Designing a minibinder against molybdopterin converting factor subunit 1

The target was an archaeal molybdopterin converting factor subunit 1.

Target sequence: MRVQVKLFASYREVVGVRQLAWTLRDGETLGALVDAVVDAYPRLRGHRDTMFLAVNRAYAQPDVVLRDGDEVALLPPVSGGFE

Starting binder sequence: MEKKKEREELRARRRREYRALKRLAARVFDEAVGGADDEAFAKLASLFRDALEGDDDAYRELIKALRELFPPDAVDFLAIVLEVFRNHKKAMKQ

Structure prediction before any mutation:
Amino acid sequence: MRVQVKLFASYREVVGVRQLAWTLRDGETLGALVDAVVDAYPRLRGHRDTMFLAVNRAYAQPDVVLRDGDEVALLPPVSGGFE
Amino acid sequence: MEKKKEREELRARRRREYRALKRLAARVFDEAVGGADDEAFAKLASLFRDALEGDDDAYRELIKALRELFPPDAVDFLAIVLEVFRNHKKAMKQ
């Protein structure tokens, strides 16, 4: 399946693009997607545990199962002075 | 009462998520309009506050005004964050 990963703020600067098309096995979770993205872009790893994750513009937990064509947004945290 | 503990834990988590999303929306808003003069900022802040409270007309007016004044990337970011927040708020009312 393919999903669209949208990146904002410093995540966009780290990756160098606004969005990525990402290919996963059918039935993979949001957490598995984030792990794959962080593996491809290691500078995101420090942010892995603090990202807000949204699927199709709804806040989502890492155990949510993704579907083909989903929009995934990686949103920065609010608790720090980061950004 | 008997299942009250699990419902209280879920409600507490959703309230934390609500507050976190609200703060993110506010941070993104401030970053987007931080260079606006005081009068423009006051108008945009009023629309933003009403949009957070669920006023659909204020939300549409806010996005329209921002698109006239600021780069599309900043407006797109705020729009997504606000949409996530508003969807979460609706889920909490159920």
């Amino acid at each position: 399946m393919r999903v669209q990963v949208k990146l904002f703020a410093s995540y966009r600067e780290v990756v160098g693009v606004r969005q990525l098309a990402w290919t996963l096995r059918d039935g993979e979770t949001l957490g598995a997607l984030v792990d794959a993205v962080v593996d491809a872009y290691p500078r995101l790893r420090g942010h892995r545990d603090t990202m807000f994750l949204a699927v199709n513009r709804a806040y989502a937990q890492p155990d949510v199962v993704l579907r083909d064509g989903d929009e995934v947004a990686l949103l920065p945290p609010v608790s720090g002075g980061f950004e | 009462m008997e299942k009250k503990k699990e419902r209280e834990e879920l409600r507490a988590r959703r309230r934390r998520e609500y507050r976190a999303l609200k703060r993110l929306a506010a941070r993104v808003f401030d970053e987007a309009v931080g260079g606006a003069d005081d009068e423009a900022f006051a108008k945009l802040a009023s629309l933003f506050r009403d949009a957070l409270e669920g006023d659909d007309d204020a939300y549409r007016e806010l996005i329209k005004a921002l698109r006239e004044l600021f780069p599309p990337d900043a407006v797109d970011f705020l729009a997504i964050v606000l949409e996530v927040f508003r969807n979460h708020k609706k889920a909490m009312k159920q």

All structures and binding outcomes described here were computed predictions, and none was measured in an experiment.

L21A, when placed in the starting binder, which served as the first reference, shifted predicted binding unfavorably. Binder Leu21, in helix 1, had only grazed target Phe52, yet the alanine mutant could not be placed reliably on the target. So light a contact did not readily explain the loss, and leucine was kept.

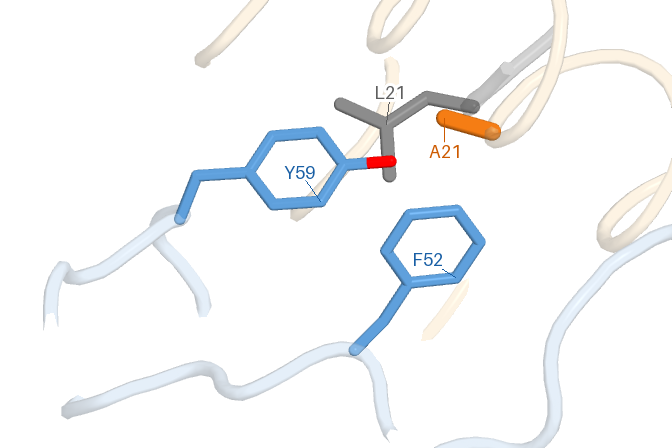
L21A near target Phe52 and Tyr59, with the old side chain in gray, the new one in orange and target residues in blue. In every panel, a dashed line is a polar contact in that particular model; only those that persist from model to model count as bonds in the text.

The predicted effect of E17K on binding was negative. Binder Glu17, also in helix 1, had rested against target Tyr59 and hydrogen-bonded to target Gln61. The mutant had no dependable pose, perhaps because a lysine side chain cannot accept a hydrogen bond as glutamate does. Glu17 stayed.

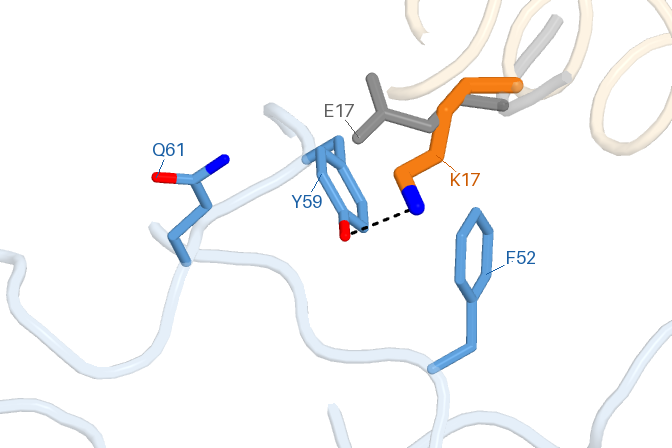
E17K beside target Phe52, Tyr59 and Gln61.

A mutant combining L24M, E31R, I80K and E83R was predicted to bind more loosely than the reference. In binder helix 1, Leu24 had touched target Val78, while Glu31 had no regular partner. In helix 4, Ile80 had lain against target Phe8 and Arg57, and binder Glu83 had formed a salt bridge with that arginine. New positive charges near Arg57 may have been repelled, but the mutant's placement was too uncertain to tell, and it was dropped.

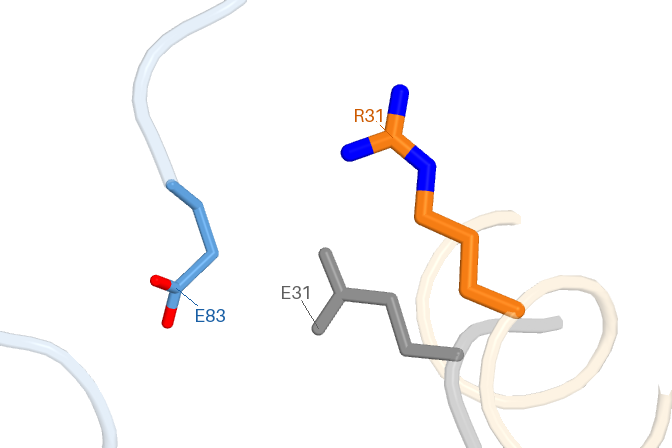
Binder change E31R near target Glu83, with the mutant laid onto the earlier design's pose.

Predicted affinity was compromised by E17D, L24Q, F77Y and E83L together. These changes shortened the side chain that reached target Gln61, put a polar group by target Val78, added a hydroxyl to the ring lying on target Phe8 and Pro76, and removed the acid paired with target Arg57. No trustworthy complex emerged, no single change could be blamed, and the reference stood.

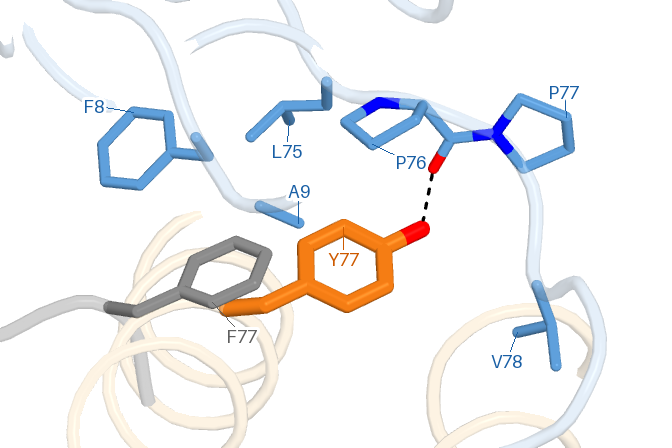
F77Y among target Phe8, Ala9, Leu75, Pro76, Pro77 and Val78.

Placing D76E in the reference produced a large favorable shift in predicted binding. Binder Asp76, in helix 4, had made no consistent contact, whereas Glu76 lay against target Phe8 and formed salt bridges with target Arg12 and Arg18. The extra methylene presumably brought the same charge within reach of both arginines. Elsewhere, binder Leu24 gained contact with target Pro77 and binder Phe77 with target Ala9 and Leu75, while binder Arg23 left target Val78. This mutant became the reference.

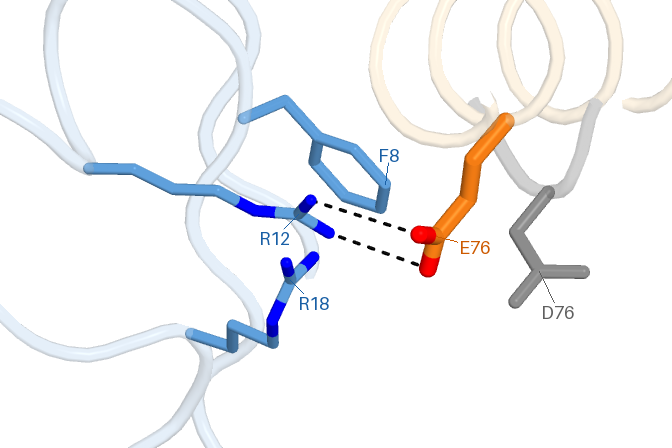
D76E with target Phe8, Arg12 and Arg18.

The joint effect of R27G, E31Q, F77Y and I80E on modelled binding was positive. In helix 1, Gly27 gave up most of the arginine's contact with target Val78, and Gln31 settled against that valine, where Glu31 had hydrogen-bonded to target Ser79. Binder Tyr77 kept the phenylalanine's contacts and added a hydrogen bond to the backbone of target Pro76.

Binder Glu80 still lay along target Phe8, Arg57 and Leu75, but also reached target Ala73 and formed salt bridges with target Lys6 and Arg57. Binder Val81 picked up target Leu75, and binder Glu83 lost its salt bridge to Arg57. An acid plausibly suited the basic rim of this nonpolar patch, though the gain could not be assigned to one change. All four were carried forward.

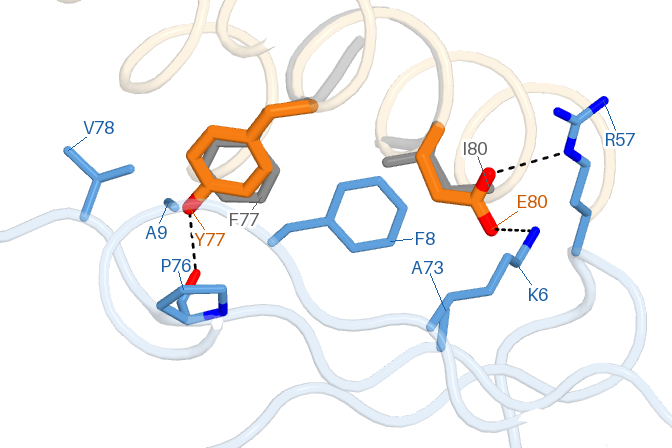
F77Y and I80E with target Lys6, Phe8, Ala9, Arg57, Ala73, Pro76 and Val78.

The mutant carrying A20Y, D73H and E80R was flagged as probably far looser than the reference, and its position on the target could not be predicted with confidence. Binder Ala20 had sat against target Phe52, where tyrosine may have been too bulky. Binder Asp73 had paired with target Arg12 and Arg18, and Glu80 with target Lys6 and Arg57. Removing both acids and adding a positive charge likely spoiled the match to this basic surface. None of the changes was kept.

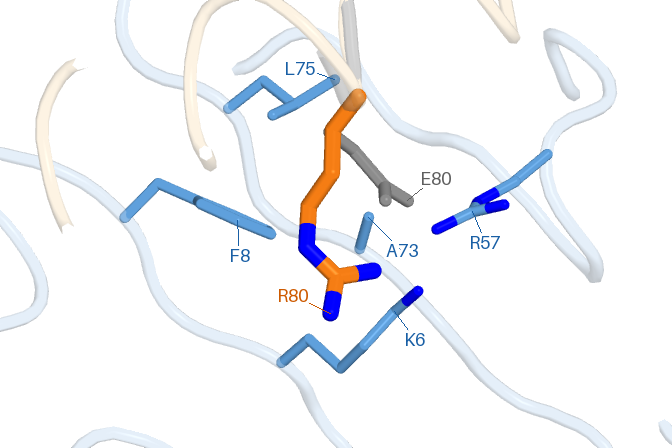
E80R laid onto the earlier design's pose, near target Lys6, Phe8, Arg57, Ala73 and Leu75.

With E17D, L21N, D30E and E76K, computed affinity was severely compromised. In the reference, binder Glu17 met target Tyr59 and Gln61, Leu21 covered target Phe52 and Tyr59, and Asp30 only brushed target Phe82. Reversing the charge of binder Glu76 beside target Arg12 and Arg18 was a likely cause, although a polar asparagine against the aromatic rings could also have hurt. The mutant gave no reliable pose and was set aside.

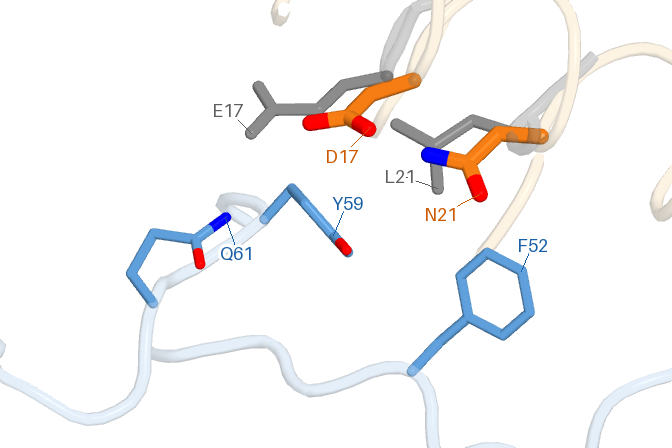
L21N and E17D laid onto the earlier design's pose, near target Phe52, Tyr59 and Gln61.

D30G, D73W and H88F, when introduced together, moved predicted binding in an unfavorable direction. Binder Gly30 lost a faint contact with target Phe82, and Phe88 leaned on target Tyr59, which histidine had hardly reached. Binder Trp73 only skimmed target Arg12, where aspartate had formed salt bridges with Arg12 and Arg18. The lost charge pairing may have outweighed the added aromatic contact, and the reference was retained.

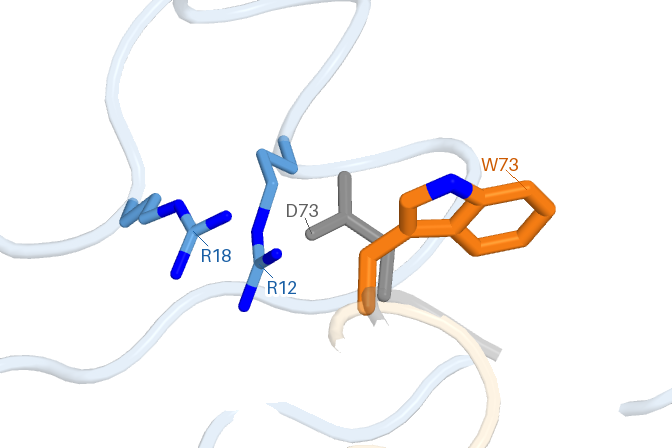
D73W beside target Arg12 and Arg18.

The computed effect of A40T on binding was neutral. Binder position 40 lay in helix 2, and neither alanine nor threonine made lasting contact with the target from there. The change was not adopted.

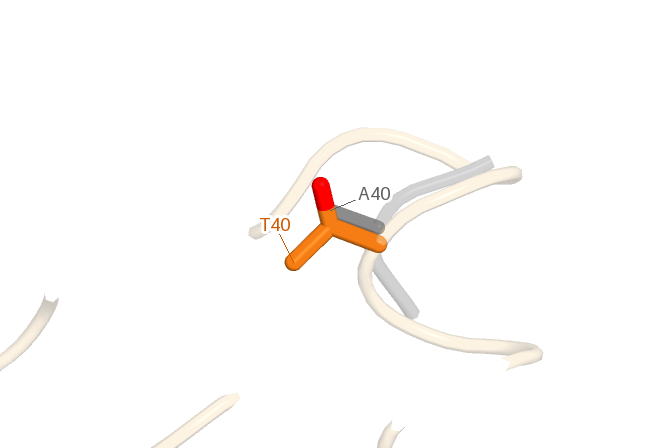
A40T, with no target residue close enough to be drawn.

A91R was predicted to be about indistinguishable from the reference in binding. Binder Ala91, near the end of helix 4, had no steady partner, while arginine hydrogen-bonded to the backbone of target Tyr59. Such a peripheral bond may only have repaid the cost of ordering a flexible side chain. Ala91 remained.

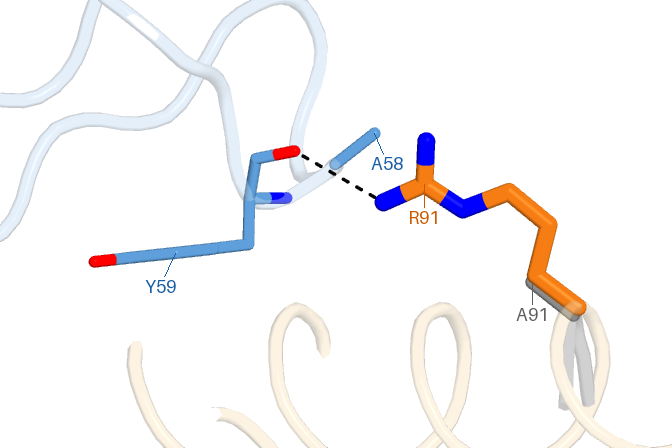
A91R near target Ala58 and Tyr59.

Expected affinity for the combination of L21W, L24M, V28M and E76Q was greatly reduced. The helix 1 changes reshaped a nonpolar face, where Leu21 had met target Phe52 and Tyr59, Leu24 target Phe52 and Pro77, and Val28 target Val78. Binder Gln76 kept glutamate's length but lacked its charge for target Arg12 and Arg18. Either crowding or lost salt bridges could have been responsible, and there was no credible pose to distinguish them. The mutant was discarded.

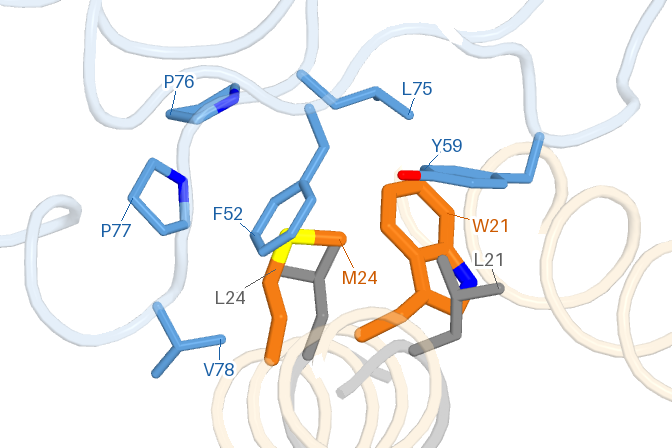
L24M and L21W with target Phe52, Tyr59, Leu75, Pro76, Pro77 and Val78.

Y77F, when placed alone in the reference, left predicted binding about where it was. The binder's ring still lay against target Phe8, Ala9, Leu75 and Pro76, losing the backbone hydrogen bond and gaining contact with target Val78. This suggested that the hydroxyl added little, and that F77Y had probably not driven the earlier gain. The reference kept Tyr77.

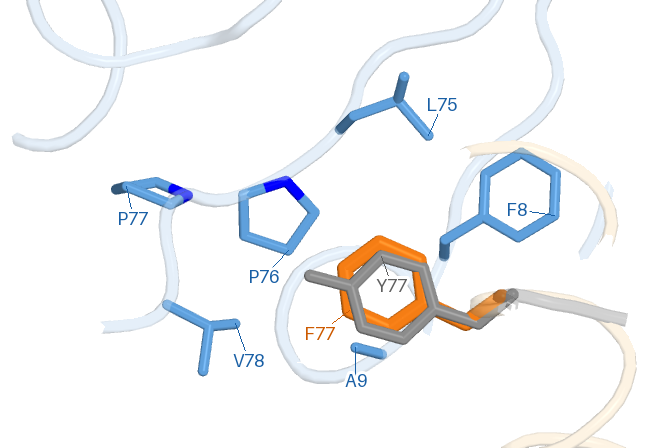
Y77F among target Phe8, Ala9, Leu75, Pro76, Pro77 and Val78.

Together, L66A, E80M and E83M had a positive effect on predicted binding. Binder Met80 gave up the salt bridges to target Lys6 and Arg57 but stayed against target Phe8, Arg57, Ala73 and Leu75. Binder Met83 lay along the same arginine, as glutamate had, and position 66 in helix 3 had no regular target contact before or after. Methionine may have fitted this largely nonpolar patch without the cost of stripping water from a charge, but no change was tested alone. The triple mutant became the reference.

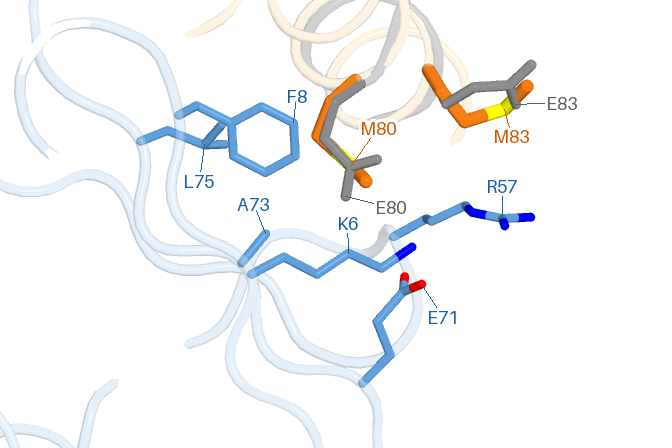
E80M and E83M with target Lys6, Phe8, Arg57, Glu71, Ala73 and Leu75.

A mutant with Y77F, V81S and M83E was modelled as probably neither tighter nor looser than the reference. Binder Phe77 again traded the hydrogen bond to target Pro76 for contact with target Val78, and binder Glu83 rested on target Arg57 as methionine had. Binder Ser81 lost valine's contact with target Leu75, but binder Leu24 now reached that leucine, possibly compensating. These changes were not carried forward.

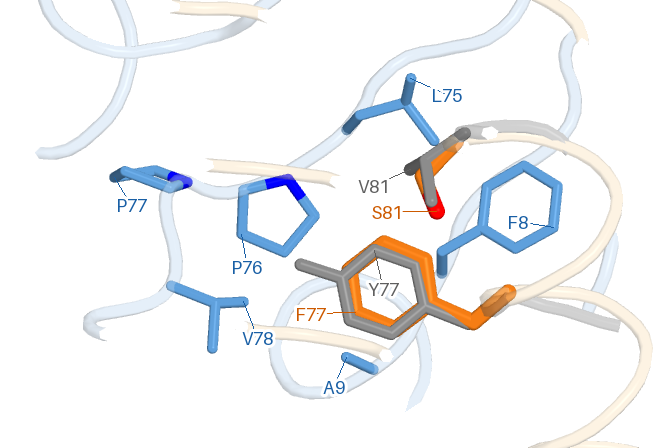
Y77F and V81S near target Phe8, Ala9, Leu75, Pro76, Pro77 and Val78.

For R13G, V28T, D73A and H88M, predicted affinity was compromised. Binder Gly13 lost a glancing contact with target Gln61, Thr28 brushed target Val78 much as valine had, and Met88 made fuller contact with target Tyr59. Binder Ala73 scarcely reached target Arg12 and lost the salt bridges to Arg12 and Arg18. As in the mutant containing D73W, the missing acid seemed the likeliest cause, and the reference was unchanged.

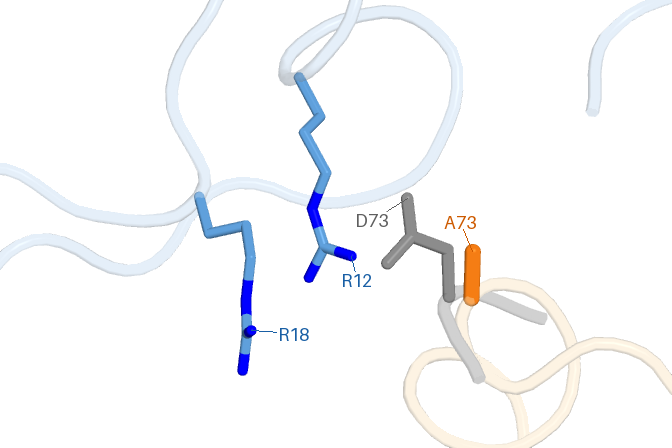
D73A beside target Arg12 and Arg18.

The best design overall carried R27G, E31Q, L66A, D76E, F77Y, I80M and E83M relative to the start. It was predicted to bind far better than the starting binder, with a confidently modelled interface.

Final binder sequence: MEKKKEREELRARRRREYRALKRLAAGVFDQAVGGADDEAFAKLASLFRDALEGDDDAYRELIKAARELFPPDAVEYLAMVLMVFRNHKKAMKQ

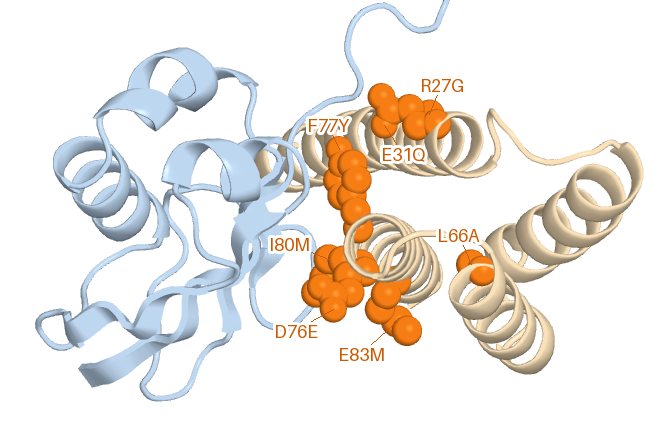
The whole final complex, with the target in pale blue, the binder in pale orange and side chains that differ from the start as orange spheres.

The predictions favored a binder that presented acids from helix 4 to target Arg12 and Arg18. Glutamate in place of aspartate at binder position 76 was the only gain traced to a single change. Every mutant that removed the acid at 73 or 76 fared worse, although each carried other changes too. Next to these acids, the predictions favored an aromatic ring at 77, either tyrosine or phenylalanine, and a side chain at 80 able to lie along target Phe8, Arg57 and Leu75. Glutamate and then methionine at 80 each belonged to an improved mutant, whereas lysine and arginine appeared only in poorer ones. Binder positions 81 and 83 seemed more tolerant, while Val84 and Asn87, never varied, held contacts around target Arg57.

On helix 1, the predictions favored keeping Glu17 for target Tyr59 and Gln61, with Ala20, Leu21 and Leu24 forming a nonpolar face over target Phe52. They argued against lysine at 17 and alanine at 21 and, less directly, against bulky or polar replacements on that face. Extra contacts with target Tyr59 from binder positions 88 and 91 brought no evident benefit.